# Mutating a minibinder against TusD

The target is the sulfurtransferase complex subunit TusD from Buchnera aphidicola.

Target sequence: MLVYTILVTSSVLESQNSRSAFLFVNSLLHNTSHSIHSIFFYSNGAFNGTTMIKIDEIDLSEKWYKLSKIFSINLYICSTAAQDRGIIPSHIKQCTDLHENIRHGFQLAGLGQLIYAILNTDRFLQF

Starting binder: GKGEILLALGEPTEVIIVDKKSGYRAVVTFAPEELDMRFYDVATGKEVDPATNPTLREFAEIMRIVWEQERKLLEELEAEQ

The predicted pose of the binder on its target:
């Protein structure tokens, strides 16, 4: 049994990387005894955890959330990547009509948490 | 729609893997026409054949399954157009 850290760096609009990452994780968890500690969404991968982008009838972020509940996986969005892309966390209070657009089940995390996960798991994959 | 999925599926994907426990690393490239996987022993820098190593063989099989699923989806979308 090995423990994985997964890093996803692209949105579904840029490449198949985020879809490939989901298919890999799903296949790994259903077909092996291996586990995933956490999945980090960095750079344009941050868009996988947002409600801002709807590209088709398939909602990949909903699929990530459901998988994370079944297998107890932490879904992290890098906080600086989120800030750079206008992803609004729940703790920001404004008098305007701005709404949080982070999908439920996703959490903000710093680069330090990614480094910690990489150092404390057996395998690291970057998609 | 379908056009956006087709565009995303047609682009090469590069996956970088580090296996700290066994001392291997890999680069996997998904492309519509081929799946390229290169595995390396970190200590020696030499390329390793995953078919001869059970741990790497399992990983390579999972990656091949993923690639086949993506290729099948792409073919279905093209047939509809």

All structures and effects described here come from computation, not from experiment.

## The N-terminal loop and its surroundings

Problem 1. How does A to R at position 8, in the binder's N-terminal loop, change predicted affinity?

Solution. It probably leaves it unchanged. A8 makes a backbone hydrogen bond with target Q16, whereas R8 rests against target L13, apparently an even trade. The starting binder remains the baseline, the best design so far, on which each trial builds.

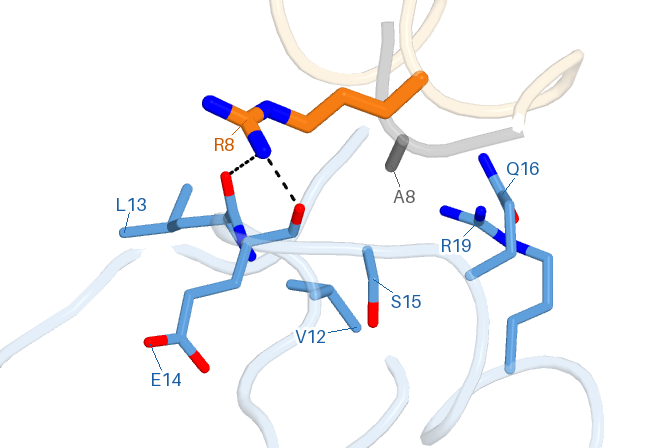
A to R at position 8, with the old side chain gray, the new one orange and target residues, including L13 and Q16, blue. The close-ups each come from a single predicted structure, whose polar contacts are dashed; only those that persist from model to model count as bonds in the text.

Problem 2. Is modelled binding worse or better with E to Q at position 70, in the binder's helix?

Solution. Neither, so the baseline stays. The amide loses a hydrogen bond to the backbone of target S20, but still bonds to that serine and packs against it and target L23, which may suffice.

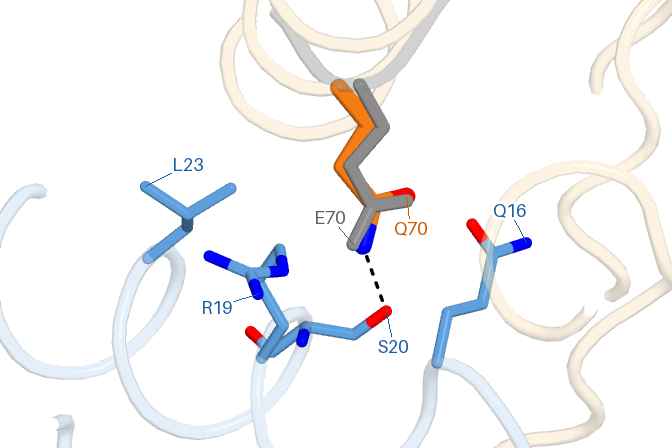
E to Q at position 70, near target S20 and L23.

Problem 3. What is the expected effect of R to P at position 25, in a binder loop?

Solution. It is expected to enhance binding greatly, and becomes the baseline. Neither residue holds a contact with the target, but the binder shifts. Its L6 now packs against target R19 and L23 and bonds to R19 through its backbone, while its D19 loses a salt bridge to target R123. Proline may favor this placement by restricting the loop.

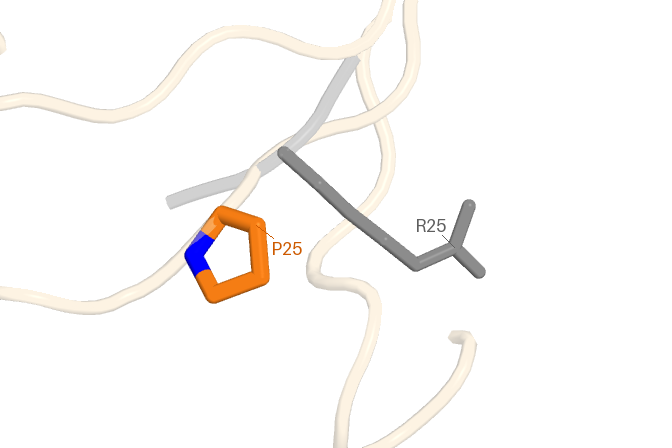
R to P at position 25, with the old binder laid onto the new pose.

Problem 4. With A to R at position 8 and A to Y at position 31, both in loops, does the binder hold more tightly or more loosely?

Solution. More tightly, by prediction, and both mutations are kept. R8 retains the backbone bond to target Q16, packs against target R19 and I55, and forms a salt bridge with target D56, perhaps offsetting the like charge of R19. Y31 has no lasting contact. The arginine alone is neutral on the starting binder, so neither mutation can claim the credit.

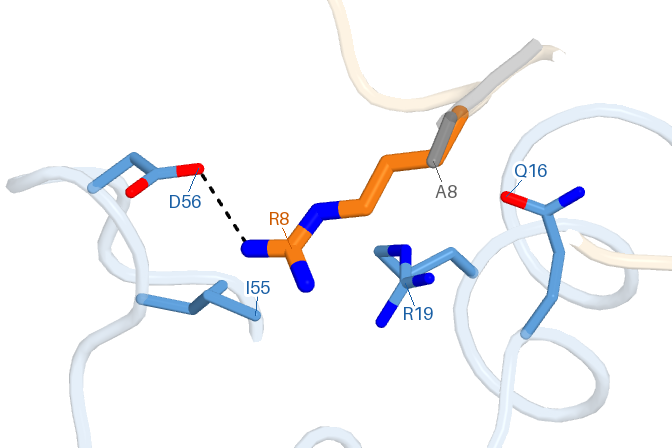
A to R at position 8, among target Q16, R19, I55 and D56.

## The helix and its neighbors

Problem 5. How do L to A at position 7 and P to A at position 32, in loops, plus F to I at position 59, in the helix, change predicted affinity?

Solution. They probably lower it sharply, and are dropped. A7 loses leucine's packing against target Q16 and L23, and A32 loses a faint touch on Q16. I59 only grazes target F24 and L125, where the ring of F59 packs. Lost nonpolar bulk is a plausible cause, though the blame cannot be divided.

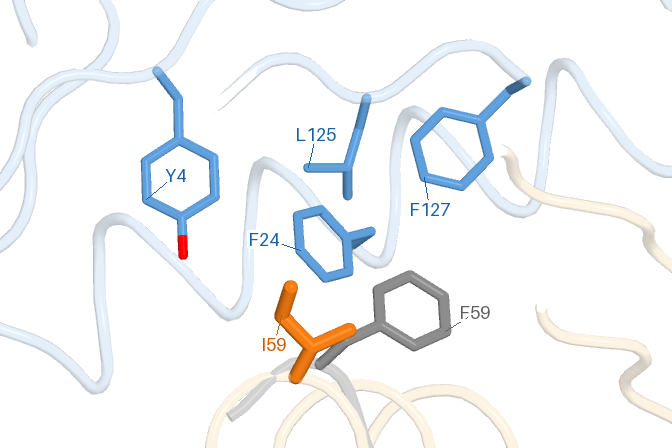
F to I at position 59, beside target Y4, F24, L125 and F127.

Problem 6. Is modelled binding worse or better with M to F at position 63, in the helix?

Solution. Neither, and M63 stays. Both side chains lie against target F24, and the ring also reaches target S20. Losses elsewhere, including the salt bridge from binder E11 to target R19, may cancel any gain.

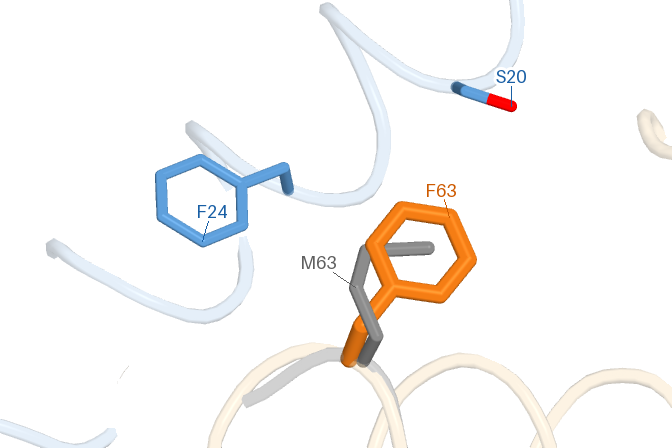
M to F at position 63, with target S20 and F24.

Problem 7. What is the expected effect of E to M at position 70?

Solution. Essentially none, so the baseline stands. M70 gives up the packing against target L23. The binder's N-terminal loop also rearranges: its L6 leaves target F22, L23 and I58, its I5 settles on target R19 and F22, and its G3 backbone bonds to target K63. These changes seem to balance.

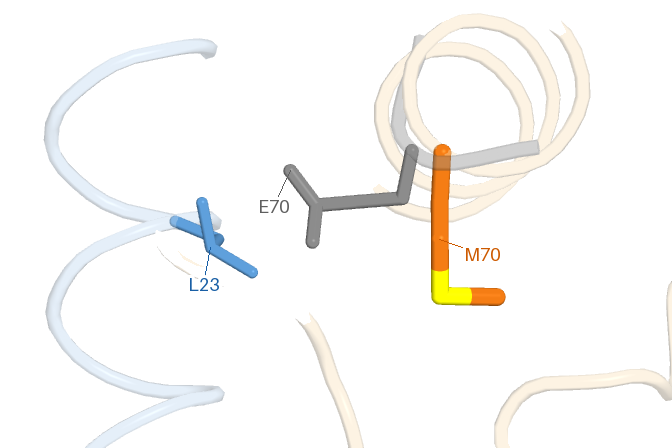
E to M at position 70, with target L23.

## The strands and nearby loops

Problem 8. Is binding tighter or looser with I to L at position 5 (loop), I to M at position 17 (first strand) and F to M at position 59 (helix)?

Solution. Far looser, by prediction, and none is kept. L5 loses a marginal contact with target I58. Both methionines retain their predecessors' partners, target L125 for M17 and target F24 and L125 for M59, though flexible chains may fit less snugly. Salt bridges from binder R8 to target D56 and binder E11 to target R19 vanish, while binder D19 regains target R123. No single cause is isolated.

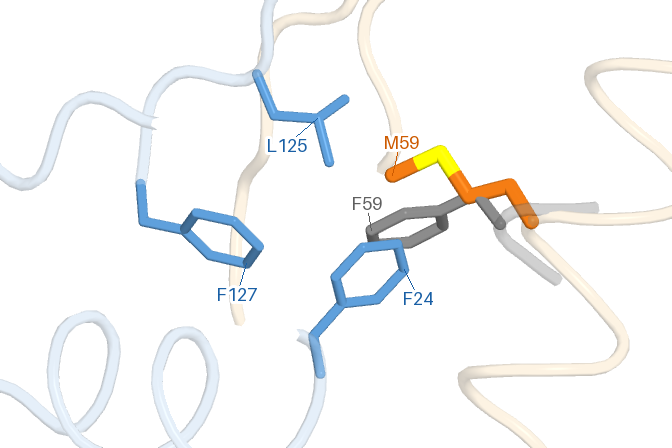
F to M at position 59, beside target F24, L125 and F127.

Problem 9. How does E to L at position 11, in the loop before the first strand, change predicted affinity?

Solution. It probably lowers it, so E11 stays. Glutamate packs against target Q16, bonds to it through the backbone and pairs with the charge of target R19. Leucine cannot form that salt bridge and keeps none of these contacts. Binder L6 also loses contacts, suggesting that E11 helps seat the loop.

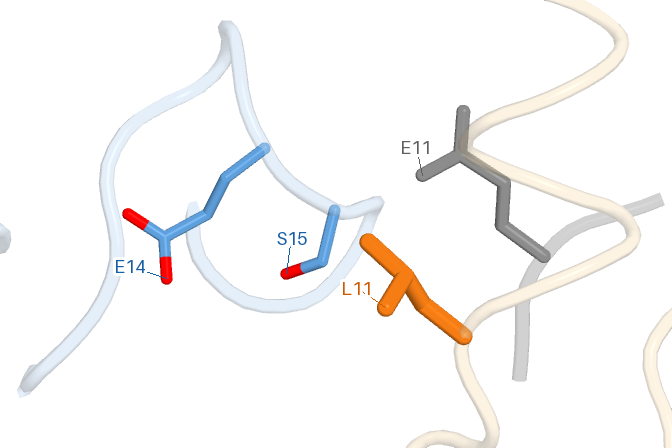
E to L at position 11, near target E14 and S15, with the old binder laid onto the new pose.

Problem 10. Is modelled binding worse or better with V to N at position 27, in the second strand?

Solution. Better, and N27 joins the baseline. Neither residue steadily touches the target, and binder I62 loses its packing against target S27. The contacts do not explain the gain.

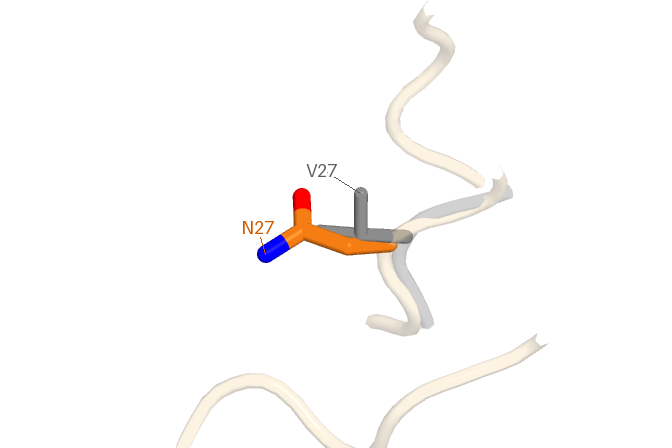
V to N at position 27, with no target residue near enough to draw.

## Where helix and loop meet target L23

Problem 11. What is the expected effect of Q to E at position 69 with E to Q at position 70, both in the helix?

Solution. The swap is expected to diminish binding and is discarded. E69 loses a light touch on target N31, and Q70 only brushes target L23, against which E70 packs. Binder I5 again replaces L6 on target F22. Moving the charge may disturb this region, but this trial cannot separate the mutations.

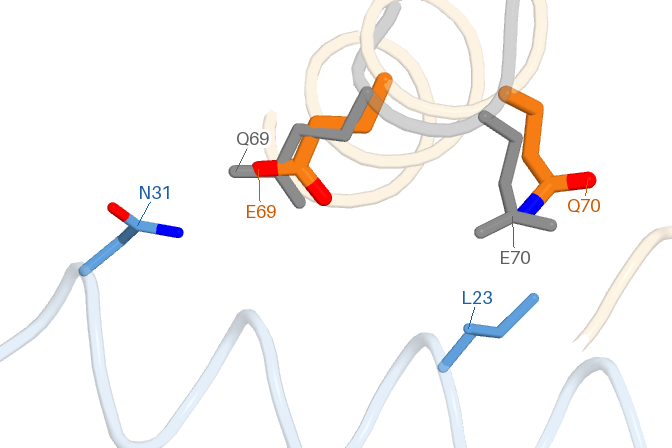
Q to E at position 69 and E to Q at position 70, with target L23 and N31.

Problem 12. Does the variant with L to P at position 6, in the loop, and Q to E at position 69 bind more tightly or more loosely than the baseline?

Solution. More loosely in the model, so neither is kept. P6 makes a backbone hydrogen bond to target R19 but lacks leucine's packing against target F22, L23 and I58. E69 again loses target N31. Proline may cover the nonpolar patch poorly, although E69 could share the blame.

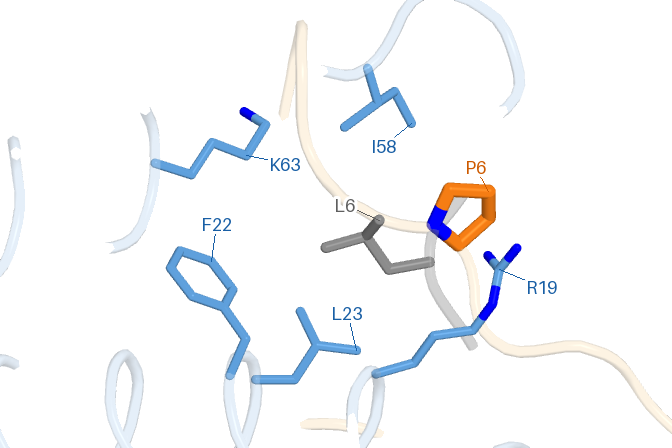
L to P at position 6, near target R19, F22, L23 and I58.

Problem 13. How does E to Q at position 70, alone on the present baseline, change predicted affinity?

Solution. It probably lowers it, and the baseline holds. Contact with target L23 fades, and binder I5 again takes over from L6 on target F22. That rearrangement also accompanies the neutral methionine of trial 7, so the contacts do not fully explain the loss. Glutamine is harmless in trial 2, which suggests that context matters.

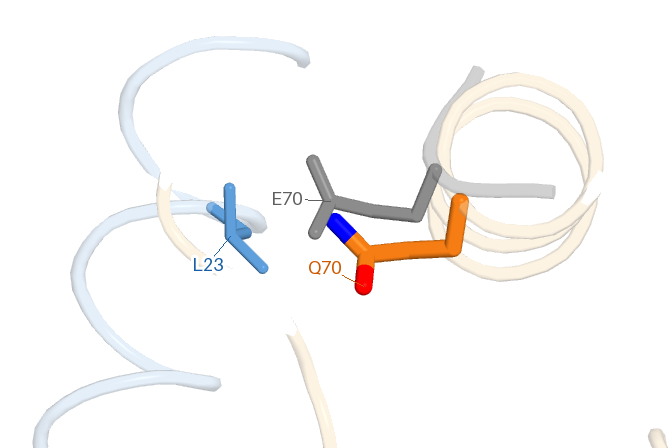
E to Q at position 70, with target L23.

Problem 14. Is modelled binding worse or better with R to Q at position 64, W to H at position 67 and E to Q at position 70, all in the helix?

Solution. Better, and all three enter the baseline. Positions 64 and 67 have no stable target contact before or after, and Q70 merely skims target L23. Binder L6 leaves its patch while binder I5 packs against target R19, F22 and L23. Since Q70 alone is unfavorable, one or both companions presumably help indirectly.

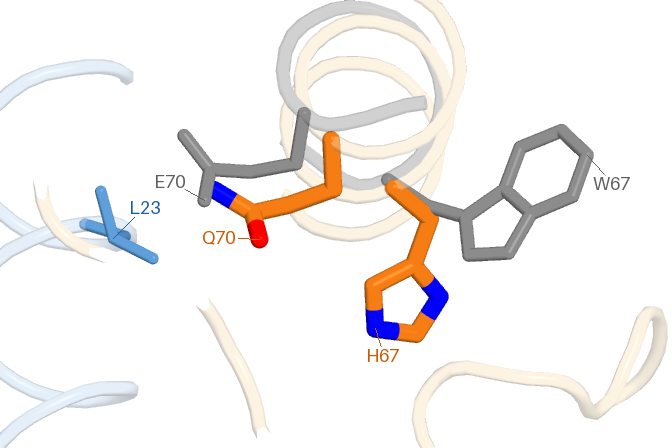
W to H at position 67 and E to Q at position 70, with target L23.

## The binder's N-terminus

Problem 15. What is the expected effect of I to V at position 5 with R to E at position 8?

Solution. They are expected to diminish binding and are not kept. I5 nestles among target R19, F22, L23, L60 and K63, whereas the shorter valine only grazes target I58. E8 keeps the backbone bond to target Q16 and removes the like charge beside R19. Lost packing seems the likelier cause, but neither mutation is tested alone.

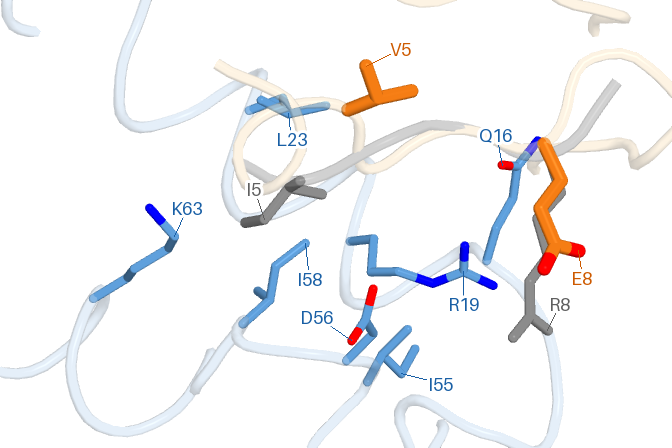
I to V at position 5 and R to E at position 8, near target Q16, R19, L23 and I58.

Problem 16. Is binding tighter or looser with E to T at position 4, in the same loop?

Solution. Neither; it is predicted to bind about as well, and the baseline stays. E4 scarcely reaches target I58 and T4 has no steady partner, so little seems to be at stake here. Binder K20 loses some contact with target L119 and T121 without evident cost.

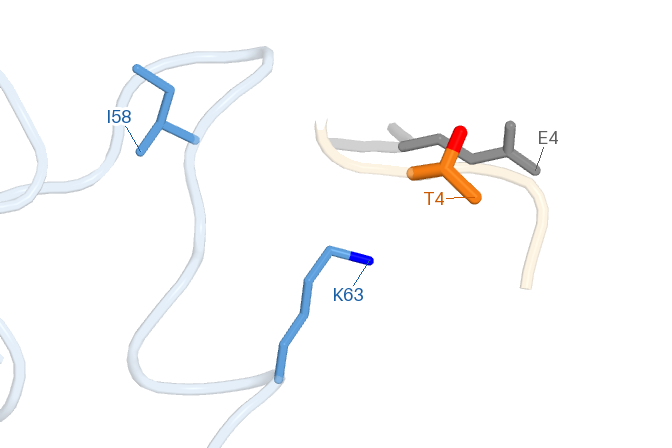
E to T at position 4, with target I58 and K63.

## The whole interface

The best design comes from trial 14 and is predicted to bind far better than the start. It carries R8, P25, N27, Y31, Q64, H67 and Q70.

Final binder: GKGEILLRLGEPTEVIIVDKKSGYPANVTFYPEELDMRFYDVATGKEVDPATNPTLREFAEIMQIVHEQQRKLLEELEAEQ

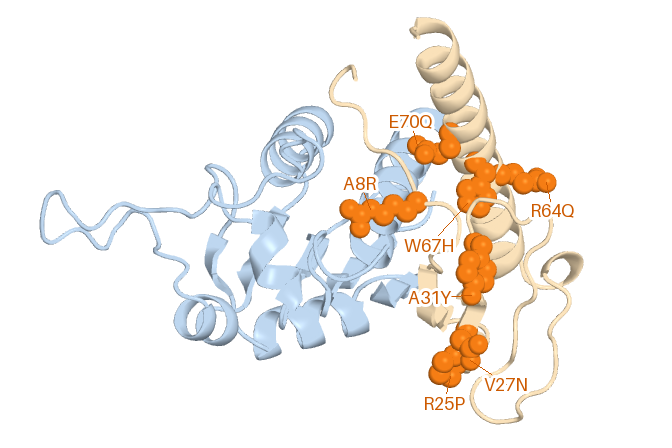
The final complex, with the target pale blue, the binder pale orange and the side chains that differ from the start as orange spheres.

The predictions favor large aliphatic side chains in the binder's N-terminal loop, with I5 against target F22, L23 and L60, and L7 against target Q16, R19 and L23. Backbone hydrogen bonds tie this loop to target Q16, R19 and K63, and glutamate is preferred to leucine at binder position 11.

In the binder's first strand, I16 and V18 pair backbones with target Q126 and F124, while nonpolar V15 and I17 cover target F127 and L125. Just beyond, binder K20 bonds to the backbone of target L119, T121 and D122.

On the helix, the models favor a nonpolar face: binder F59, I62 and M63 around target F24, with phenylalanine tolerated at 63, and binder V66 on target L23. At the polar edge, binder T55 and E58 engage target R123.

The predictions argue against shrinking binder positions 5 and 7, replacing F59, or placing proline at 6 or glutamate at 69, though each warning rests on combined mutations. They also favor binder P25 and N27, which make no steady target contact, so positions away from the interface deserve attention too.